User: Which surface of the target does this minibinder cover? The target is a lumazine-binding protein from Xanthomonadales, and the binder has 82 residues.

Target: MNSHRDVLDVAQKYLRGIYIGGSATLHEVFRESARVEDIVTGAFRSRSAAEYIATVASRQSPFAGGEEFAMAPTSITVLGDMAVVTADLRFLGNNYFNVLSFLRDNGRWGIAHKLFGSPRR

Starting binder: SVREEFKRALRRAKARVREKLESLDASEEEREMLGNEAFNSLKKTKYRLFDEYPDDPAKAVELMDPKAENLADAAEEFVRSR

This is the structural model for those sequences.
Amino acid sequence: MNSHRDVLDVAQKYLRGIYIGGSATLHEVFRESARVEDIVTGAFRSRSAAEYIATVASRQSPFAGGEEFAMAPTSITVLGDMAVVTADLRFLGNNYFNVLSFLRDNGRWGIAHKLFGSPRR
Amino acid sequence: SVREEFKRALRRAKARVREKLESLDASEEEREMLGNEAFNSLKKTKYRLFDEYPDDPAKAVELMDPKAENLADAAEEFVRSR
């Protein structure tokens, strides 16, 4: 049993969901209570996981646009029933950094919070 | 009818993508994810083409096939690169 592998598997599934635009996949990896927060547009934005996933589903995915898959985890820390994964994503003409917070609840790892931003302005 | 021509074009485009996905060395989960997004993209493309070519529906019908090929190619590239 390896919690690092389990968390990494969920994080990779999240990245595949973002690349392909798979709302069902994203619903599987996000906890229902999760929040997604950013200030990429210059104003603070806080969305439920469901609101965020609907946004992802409403736009053309990187896959549908013919972009290469350019997303990868950059770090992982696991402490008991919590974990943090950071990831670099490049798609739709932008670079993004994700900080994904995880909880293990009833033996299942899920994303409890997503913070993201663009490293370049 | 034009409506029936688009239904056939959409079915043909979906079949092309499905054929490609079945040929890939990918998991059933990956094929389902790629297929669902590709089919959604084909439907959106149909409506976009109607908007772009309101006076030339035959042209819009023709452009469904290149879109299906682009999606098939993107799916193959993703499977090769992941």

Reply: It covers a largely hydrophobic patch formed by target Tyr19, Ile20, Phe63, Ala64 and Phe69, with Arg16 alongside. The binder's second and third helices lie against it. All structures and binding outcomes here come from computation, not from measurement.

User: What does the change S81T do?

Reply: Binder Ser81, late in helix 3, only grazes target Phe69. The candidate ranks about level with the start, which remains the incumbent. Threonine grazes the same ring, so its extra methyl seems to add little.

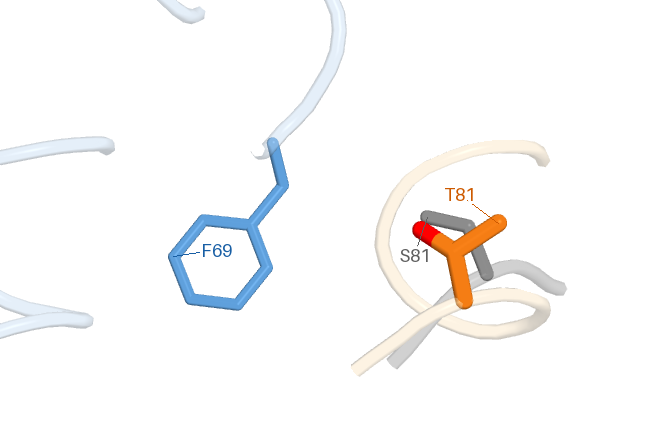
S81T beside target Phe69, with the old side chain in gray, the new one in orange and the target in blue. Dashes in these pictures mark polar contacts in a single prediction; the text goes by what most predictions agree on, which may be fewer bonds.

User: And R82Q, next door?

Reply: Arg82, the binder's last residue, rests on target Phe69. The calculation strongly favors the change, and this candidate becomes the incumbent. Glutamine only brushes target Arg16 and Phe69, so the gain may come from removing a positive charge near Arg16.

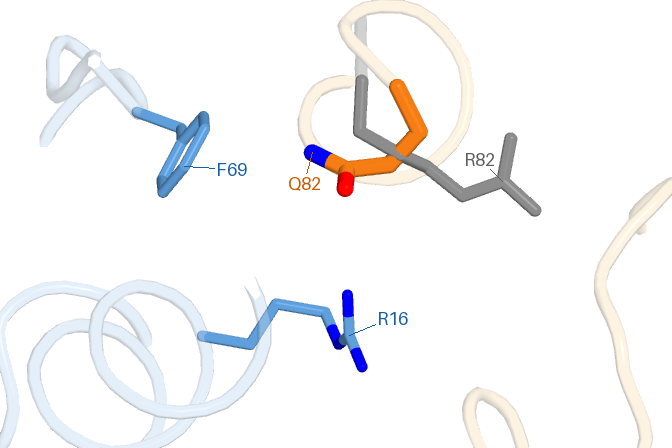
R82Q with target Arg16 and Phe69.

User: What about E37I+P66R+K67M+E69R?

Reply: Binder Glu37, in helix 2, touches target Ile20 and Phe63 and hydrogen-bonds to Ser61. In binder helix 3, Lys67 bonds to the backbone of target Ala64, while binder Pro66 and Glu69 make no lasting contact. The candidate ranks far worse and has no reliable predicted placement. Losing hydrogen bonds could matter, but no single change can be blamed.

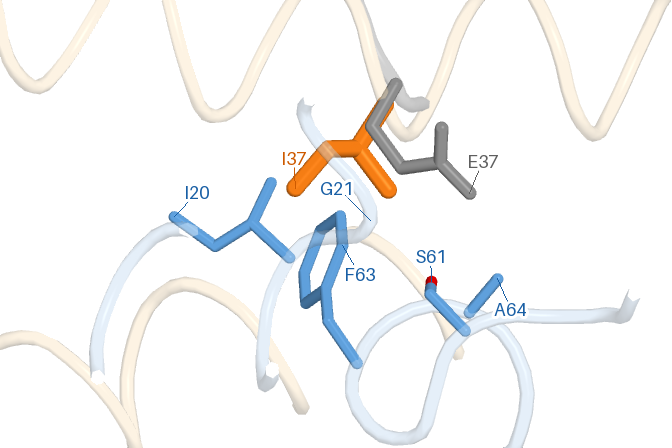
E37I, overlaid on the earlier pose, with target Ile20, Ser61 and Phe63.

User: How does A75G fare?

Reply: Binder Ala75, in helix 3, sits against target Phe63. The change is expected to hurt. Glycine hardly reaches the ring, and the missing methyl probably costs both packing and helix stability.

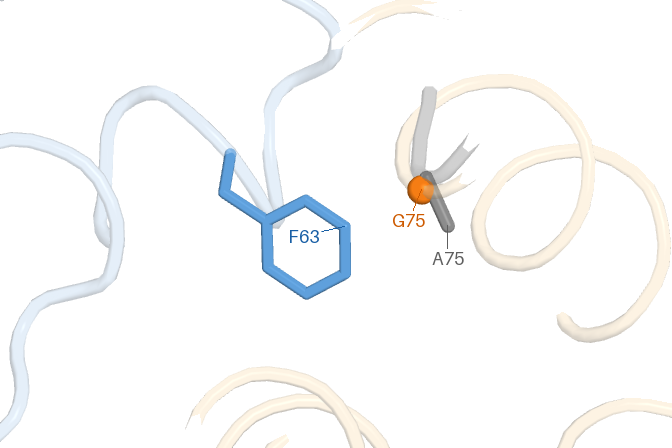
A75G with target Phe63.

User: What happens with S81F?

Reply: Binder Ser81 has just its glancing contact with target Phe69. The modelled interaction gets much weaker. Phenylalanine finds no consistent partner on the target, and the contacts do not explain so large a loss.

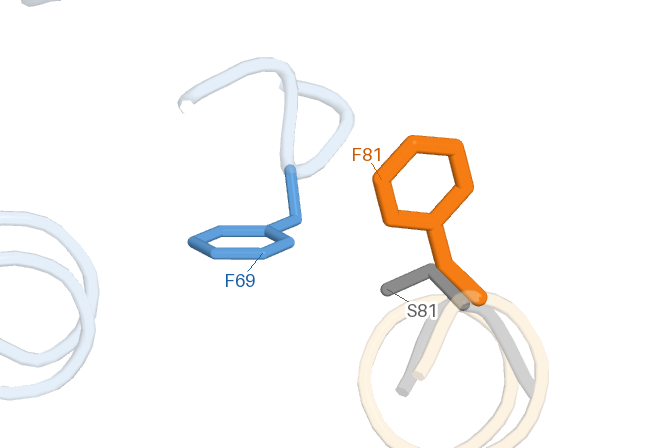
S81F with target Phe69.

User: And F78L?

Reply: Binder Phe78, in helix 3, nestles among target Arg16, Tyr19, Ile20 and Phe69. Leucine ranks far worse. No dependable bound arrangement emerges, perhaps because a smaller aliphatic group cannot span these residues as a flat ring does.

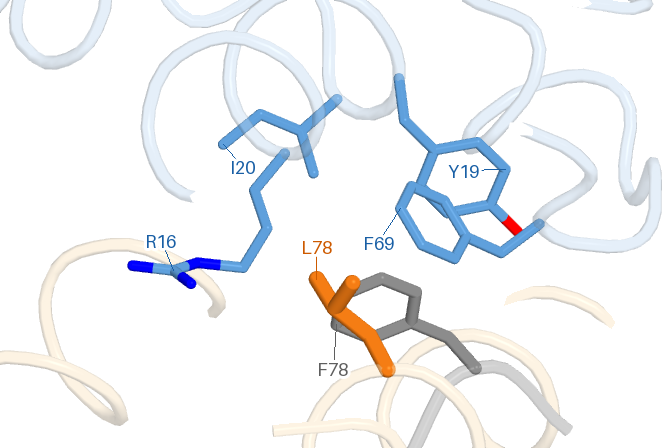
F78L with target Arg16, Tyr19, Ile20 and Phe69.

User: What does L34F do?

Reply: Binder Leu34, in helix 2, lies against target Ile20 and Phe63. The change is heavily disfavored by the calculation. The binder's placement becomes uncertain, and the rigid ring may simply be too bulky for this space.

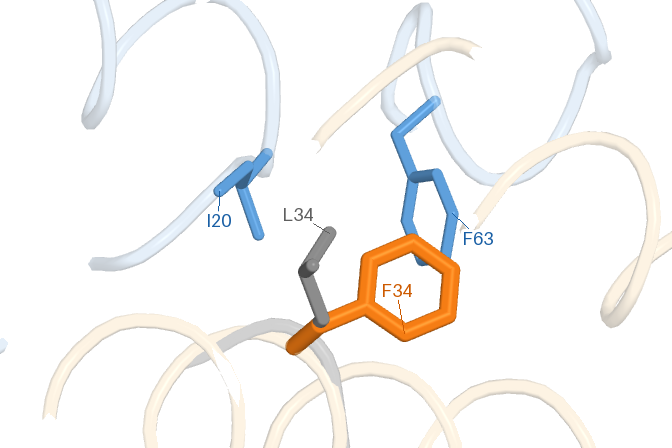
L34F, overlaid on the earlier pose, with target Ile20 and Phe63.

User: How about F50W+P66R+D73N+E77S?

Reply: Binder Phe50 is in helix 2, and Pro66, Asp73 and Glu77 are in helix 3; none holds a contact with the target. The candidate ranks better and becomes the incumbent. The new residues hold none either, while binder Glu29 loses its salt bridge to target Lys13 and binder Met33 leaves target Arg16, so the contacts do not account for the gain. Replacing a helical proline or shedding negative charge might help, but neither effect is isolated.

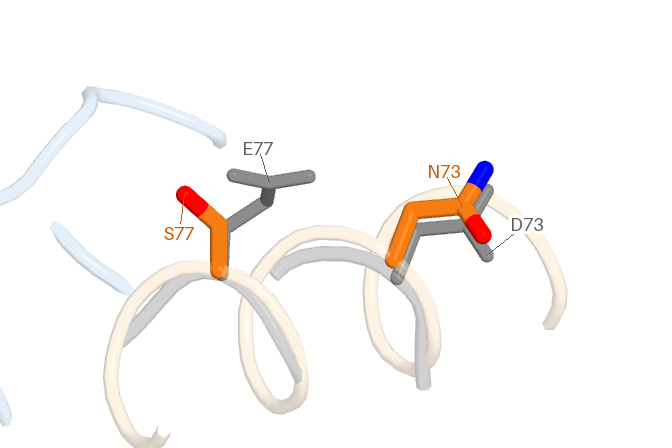
E77S and D73N, with no target residue near enough to draw.

User: What comes of L34M+A74L+F78N+Q82Y?

Reply: Binder Leu34 meets target Ile20 and Phe63, and binder Ala74, in helix 3, also touches Phe63. Binder Phe78 fills its site around target Tyr19, and binder Gln82 brushes target Arg16 and Phe69. Together the changes are expected to hurt badly, and the complex cannot be modelled with confidence. Trading the ring at 78 for a small polar group is a plausible cause, though the others may contribute.

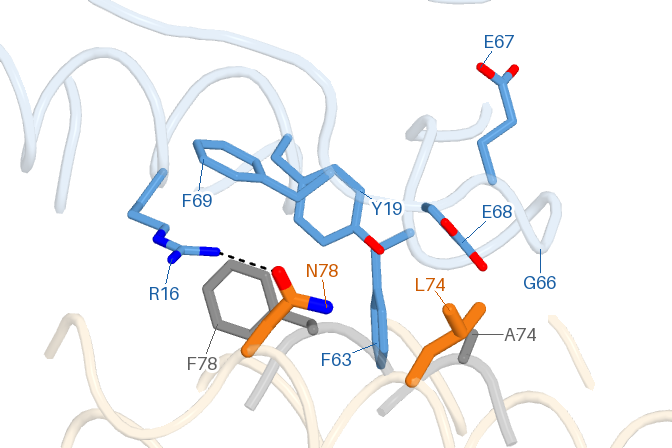
F78N and A74L with target residues including Arg16, Tyr19, Phe63 and Phe69.

User: And A38L+L71V+A74I+S81I?

Reply: Binder Ala38 in helix 2 and Leu71 and Ala74 in helix 3 gather around target Phe63, with Leu71 also on target Ala64. Binder Ser81 skims target Phe69. This candidate ranks far below the incumbent, with no trustworthy pose. Enlarging both alanines may crowd out the target's ring, but the changes cannot be separated.

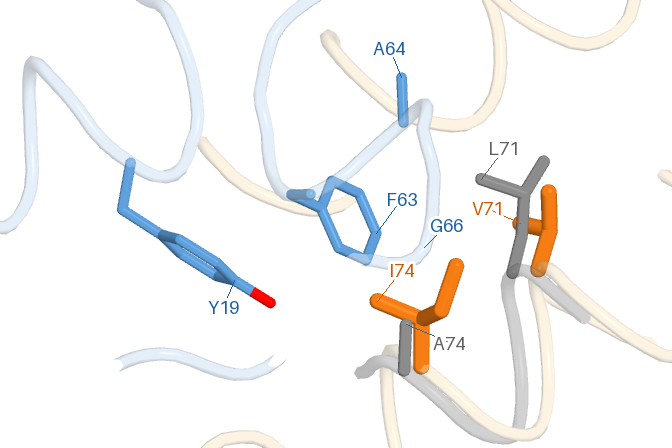
A74I and L71V, overlaid on the earlier pose, with target Tyr19, Phe63, Ala64 and Gly66.

User: What about A38E alone?

Reply: Binder Ala38 presents its methyl to target Phe63. The calculation strongly disfavors glutamate and gives no clear binding geometry. A longer, charged side chain is probably costly to bury against that ring.

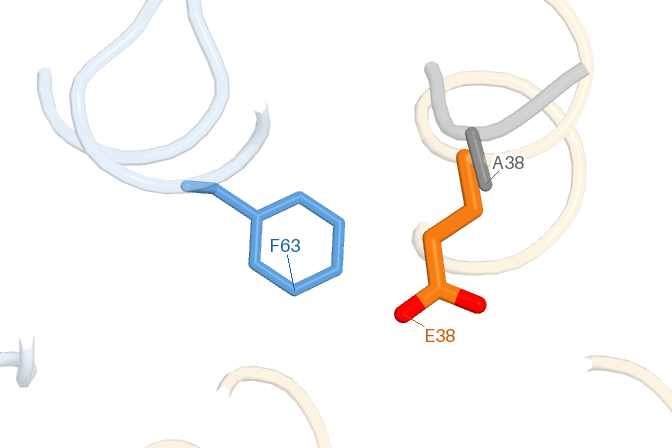
A38E with target Phe63.

User: How does A75E compare with the incumbent?

Reply: Binder Ala75 also leans on target Phe63. The modelled interaction gets weaker. Glutamate still touches the ring, but binder Leu34 leaves target Ile20 and binder Glu37 loses its bond to target Ser61. Despite new contacts from binder Ser77, the larger residue seems to push the interface into a poorer fit.

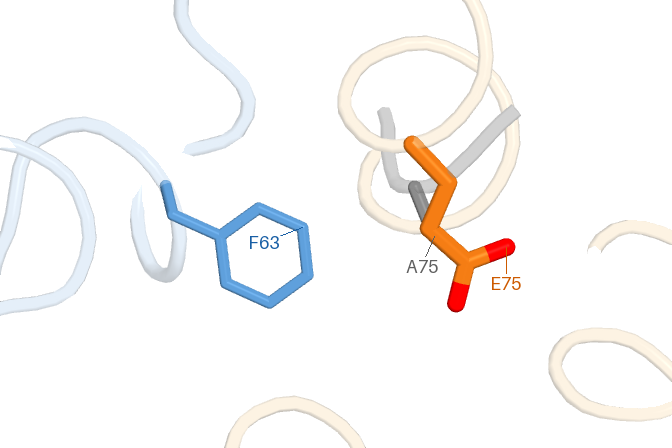
A75E with target Phe63.

User: What does F78I do?

Reply: Binder Phe78 spans target Arg16, Tyr19, Ile20 and Phe69. Isoleucine is expected to hurt greatly. It keeps the other partners but loses Ile20, and new hydrogen bonds elsewhere do not compensate. The ring's reach appears to matter.

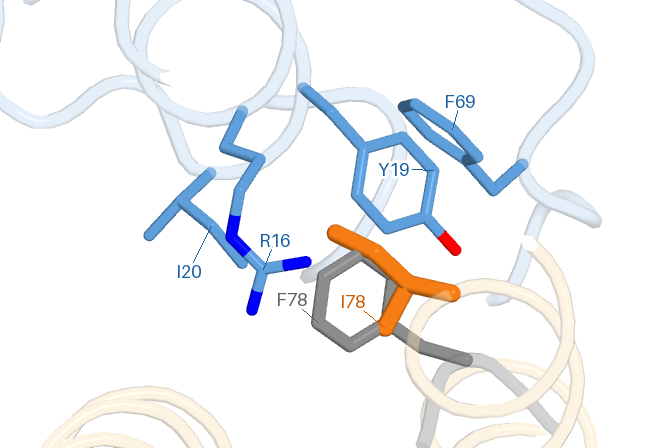
F78I with target Arg16, Tyr19, Ile20 and Phe69.

User: And M33F+E37I+S41Q+Q82R?

Reply: In binder helix 2, Met33 touches target Ile20 and Thr25, Glu37 touches target Ile20, Phe63 and Ala64 while bonding to Ser61, and Ser41 skims target Gln60 and Ala64. Binder Gln82 brushes target Arg16 and Phe69. The candidate ranks much worse. Binder Phe33 keeps only Ile20, Ile37 keeps only Phe63, and Gln41 rests on Ala64. Binder Arg82 lies close to target Arg16, and repulsion there would fit the R82Q result, although it need not be the only cause.

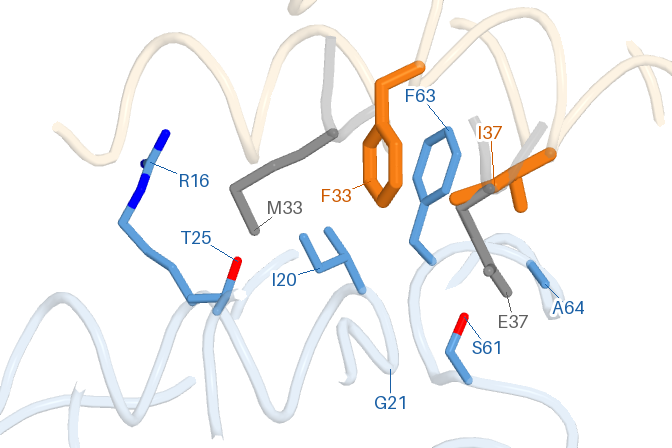
E37I and M33F with target residues including Ile20, Thr25, Ser61 and Phe63.

User: What happens with A75L?

Reply: Binder Ala75 has target Phe63 as its partner. With leucine, the modelled interaction gets far weaker. The ring contact survives, but binder Met33 leaves target Thr25, and binder Glu37 loses target Ala64 and its bond to Ser61. The added bulk probably displaces the neighboring helix.

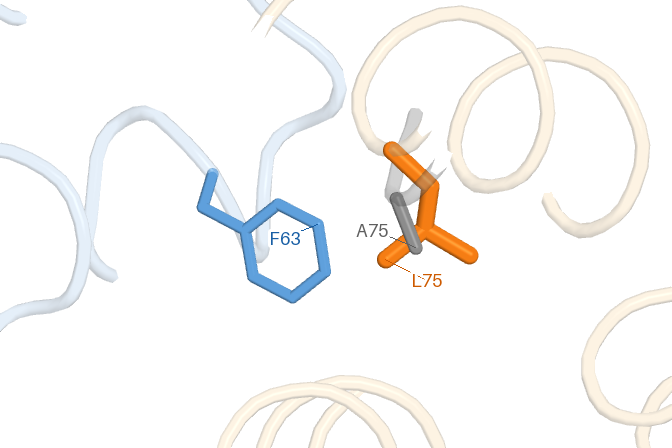
A75L with target Phe63.

User: How about F78V?

Reply: Binder Phe78 bridges target Arg16, Tyr19, Ile20 and Phe69. Valine is sharply disfavored by the calculation. It reaches only Tyr19 and Phe69, which again suggests that smaller aliphatic groups underfill this site.

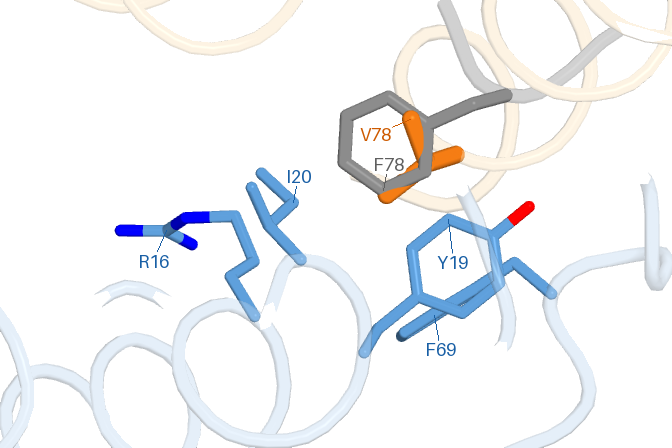
F78V with target Arg16, Tyr19, Ile20 and Phe69.

User: And A75V?

Reply: The methyl of binder Ala75 meets target Phe63. Valine ranks worse. It keeps that contact, but binder helix 2 loses contacts with target Ile20 and Thr25 and its bond to Ser61. Since glycine, glutamate and leucine also fall behind, alanine seems to match the available space.

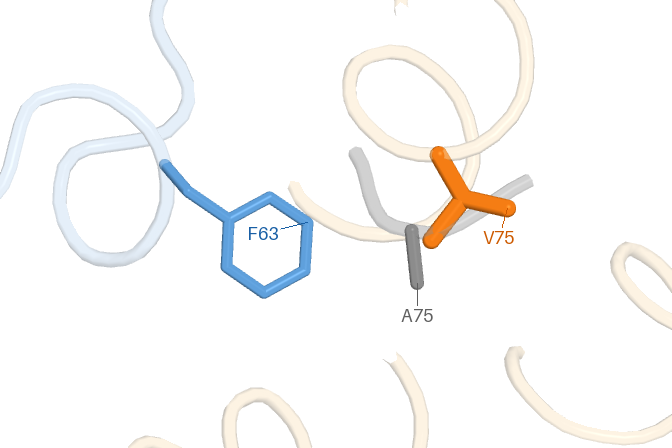
A75V with target Phe63.

User: What does E37I do by itself?

Reply: Binder Glu37 lies across target Ile20, Phe63 and Ala64 and hydrogen-bonds to Ser61. The change is expected to help, making this candidate the incumbent. Isoleucine gives up the bond and sits on Phe63 and Ala64. Binder Glu30 gains a salt bridge to target Arg16, and binder Ser41 replaces Lys67 in bonding to the backbone of target Ala64, though some packing on target Ile20 and Thr25 goes. A nonpolar side chain probably suits this hydrophobic spot better than a charge. The earlier combinations containing E37I therefore likely suffer from their accompanying changes.

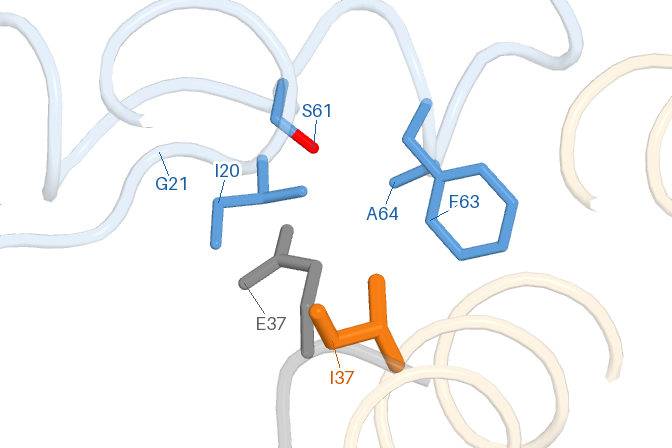
E37I with target Ile20, Ser61, Phe63 and Ala64.

User: What about L71G?

Reply: In the incumbent, binder Leu71 covers target Ala64. Glycine ranks far worse. It scarcely reaches target Phe63, and although binder Lys67 regains its backbone bond, contacts with target Gly65 and Gly66 are lost, as is the bond from binder Ser81 to target Arg16. A packing gap and a more flexible helix are likely reasons.

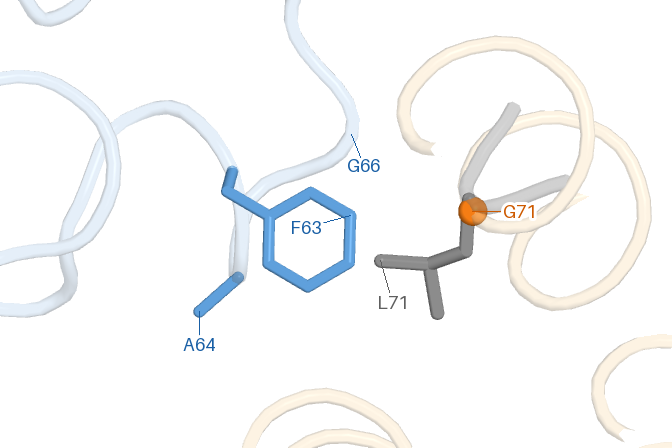
L71G with target Phe63, Ala64 and Gly66.

User: Which candidate ranks best overall?

Reply: The one carrying E37I+F50W+P66R+D73N+E77S+R82Q. It ranks far better than the start, and its interface is predicted with confidence.

Its sequence: SVREEFKRALRRAKARVREKLESLDASEEEREMLGNIAFNSLKKTKYRLWDEYPDDPAKAVELMDRKAENLANAAESFVRSQ

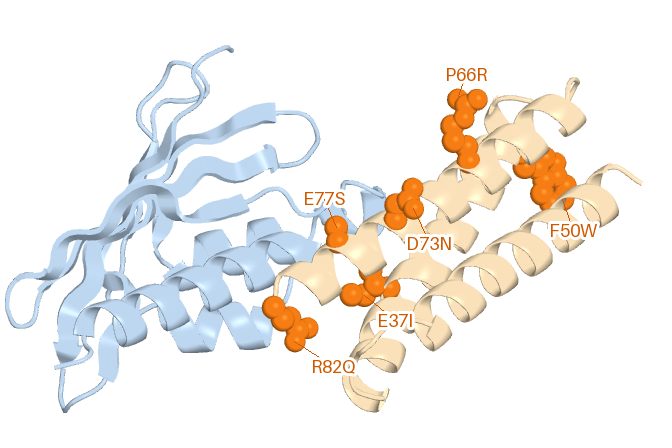
The whole final complex, with the target pale blue, the binder pale orange and the side chains that differ from the start as orange spheres.

User: What does this target want from a binder?

Reply: The predictions favor a close nonpolar fit around target Phe63 and Ala64, built from binder Leu34, Ile37 and Leu71 and small alanines at 38, 74 and 75, although Ala74 is varied only in combinations. They also favor the aromatic ring of binder Phe78 against target Arg16, Tyr19 and Ile20, and neutral glutamine over arginine at binder position 82. Polar contacts complete the modelled interface, with binder Glu30 and Ser81 engaging target Arg16, and binder Ser41 and Ser77 bonding to the target backbone.

On the binder, the predictions argue against glutamate at 38 or 75, glycine at 71 or 75, added bulk at 75, phenylalanine at 34 or 81, and smaller aliphatic side chains at 78.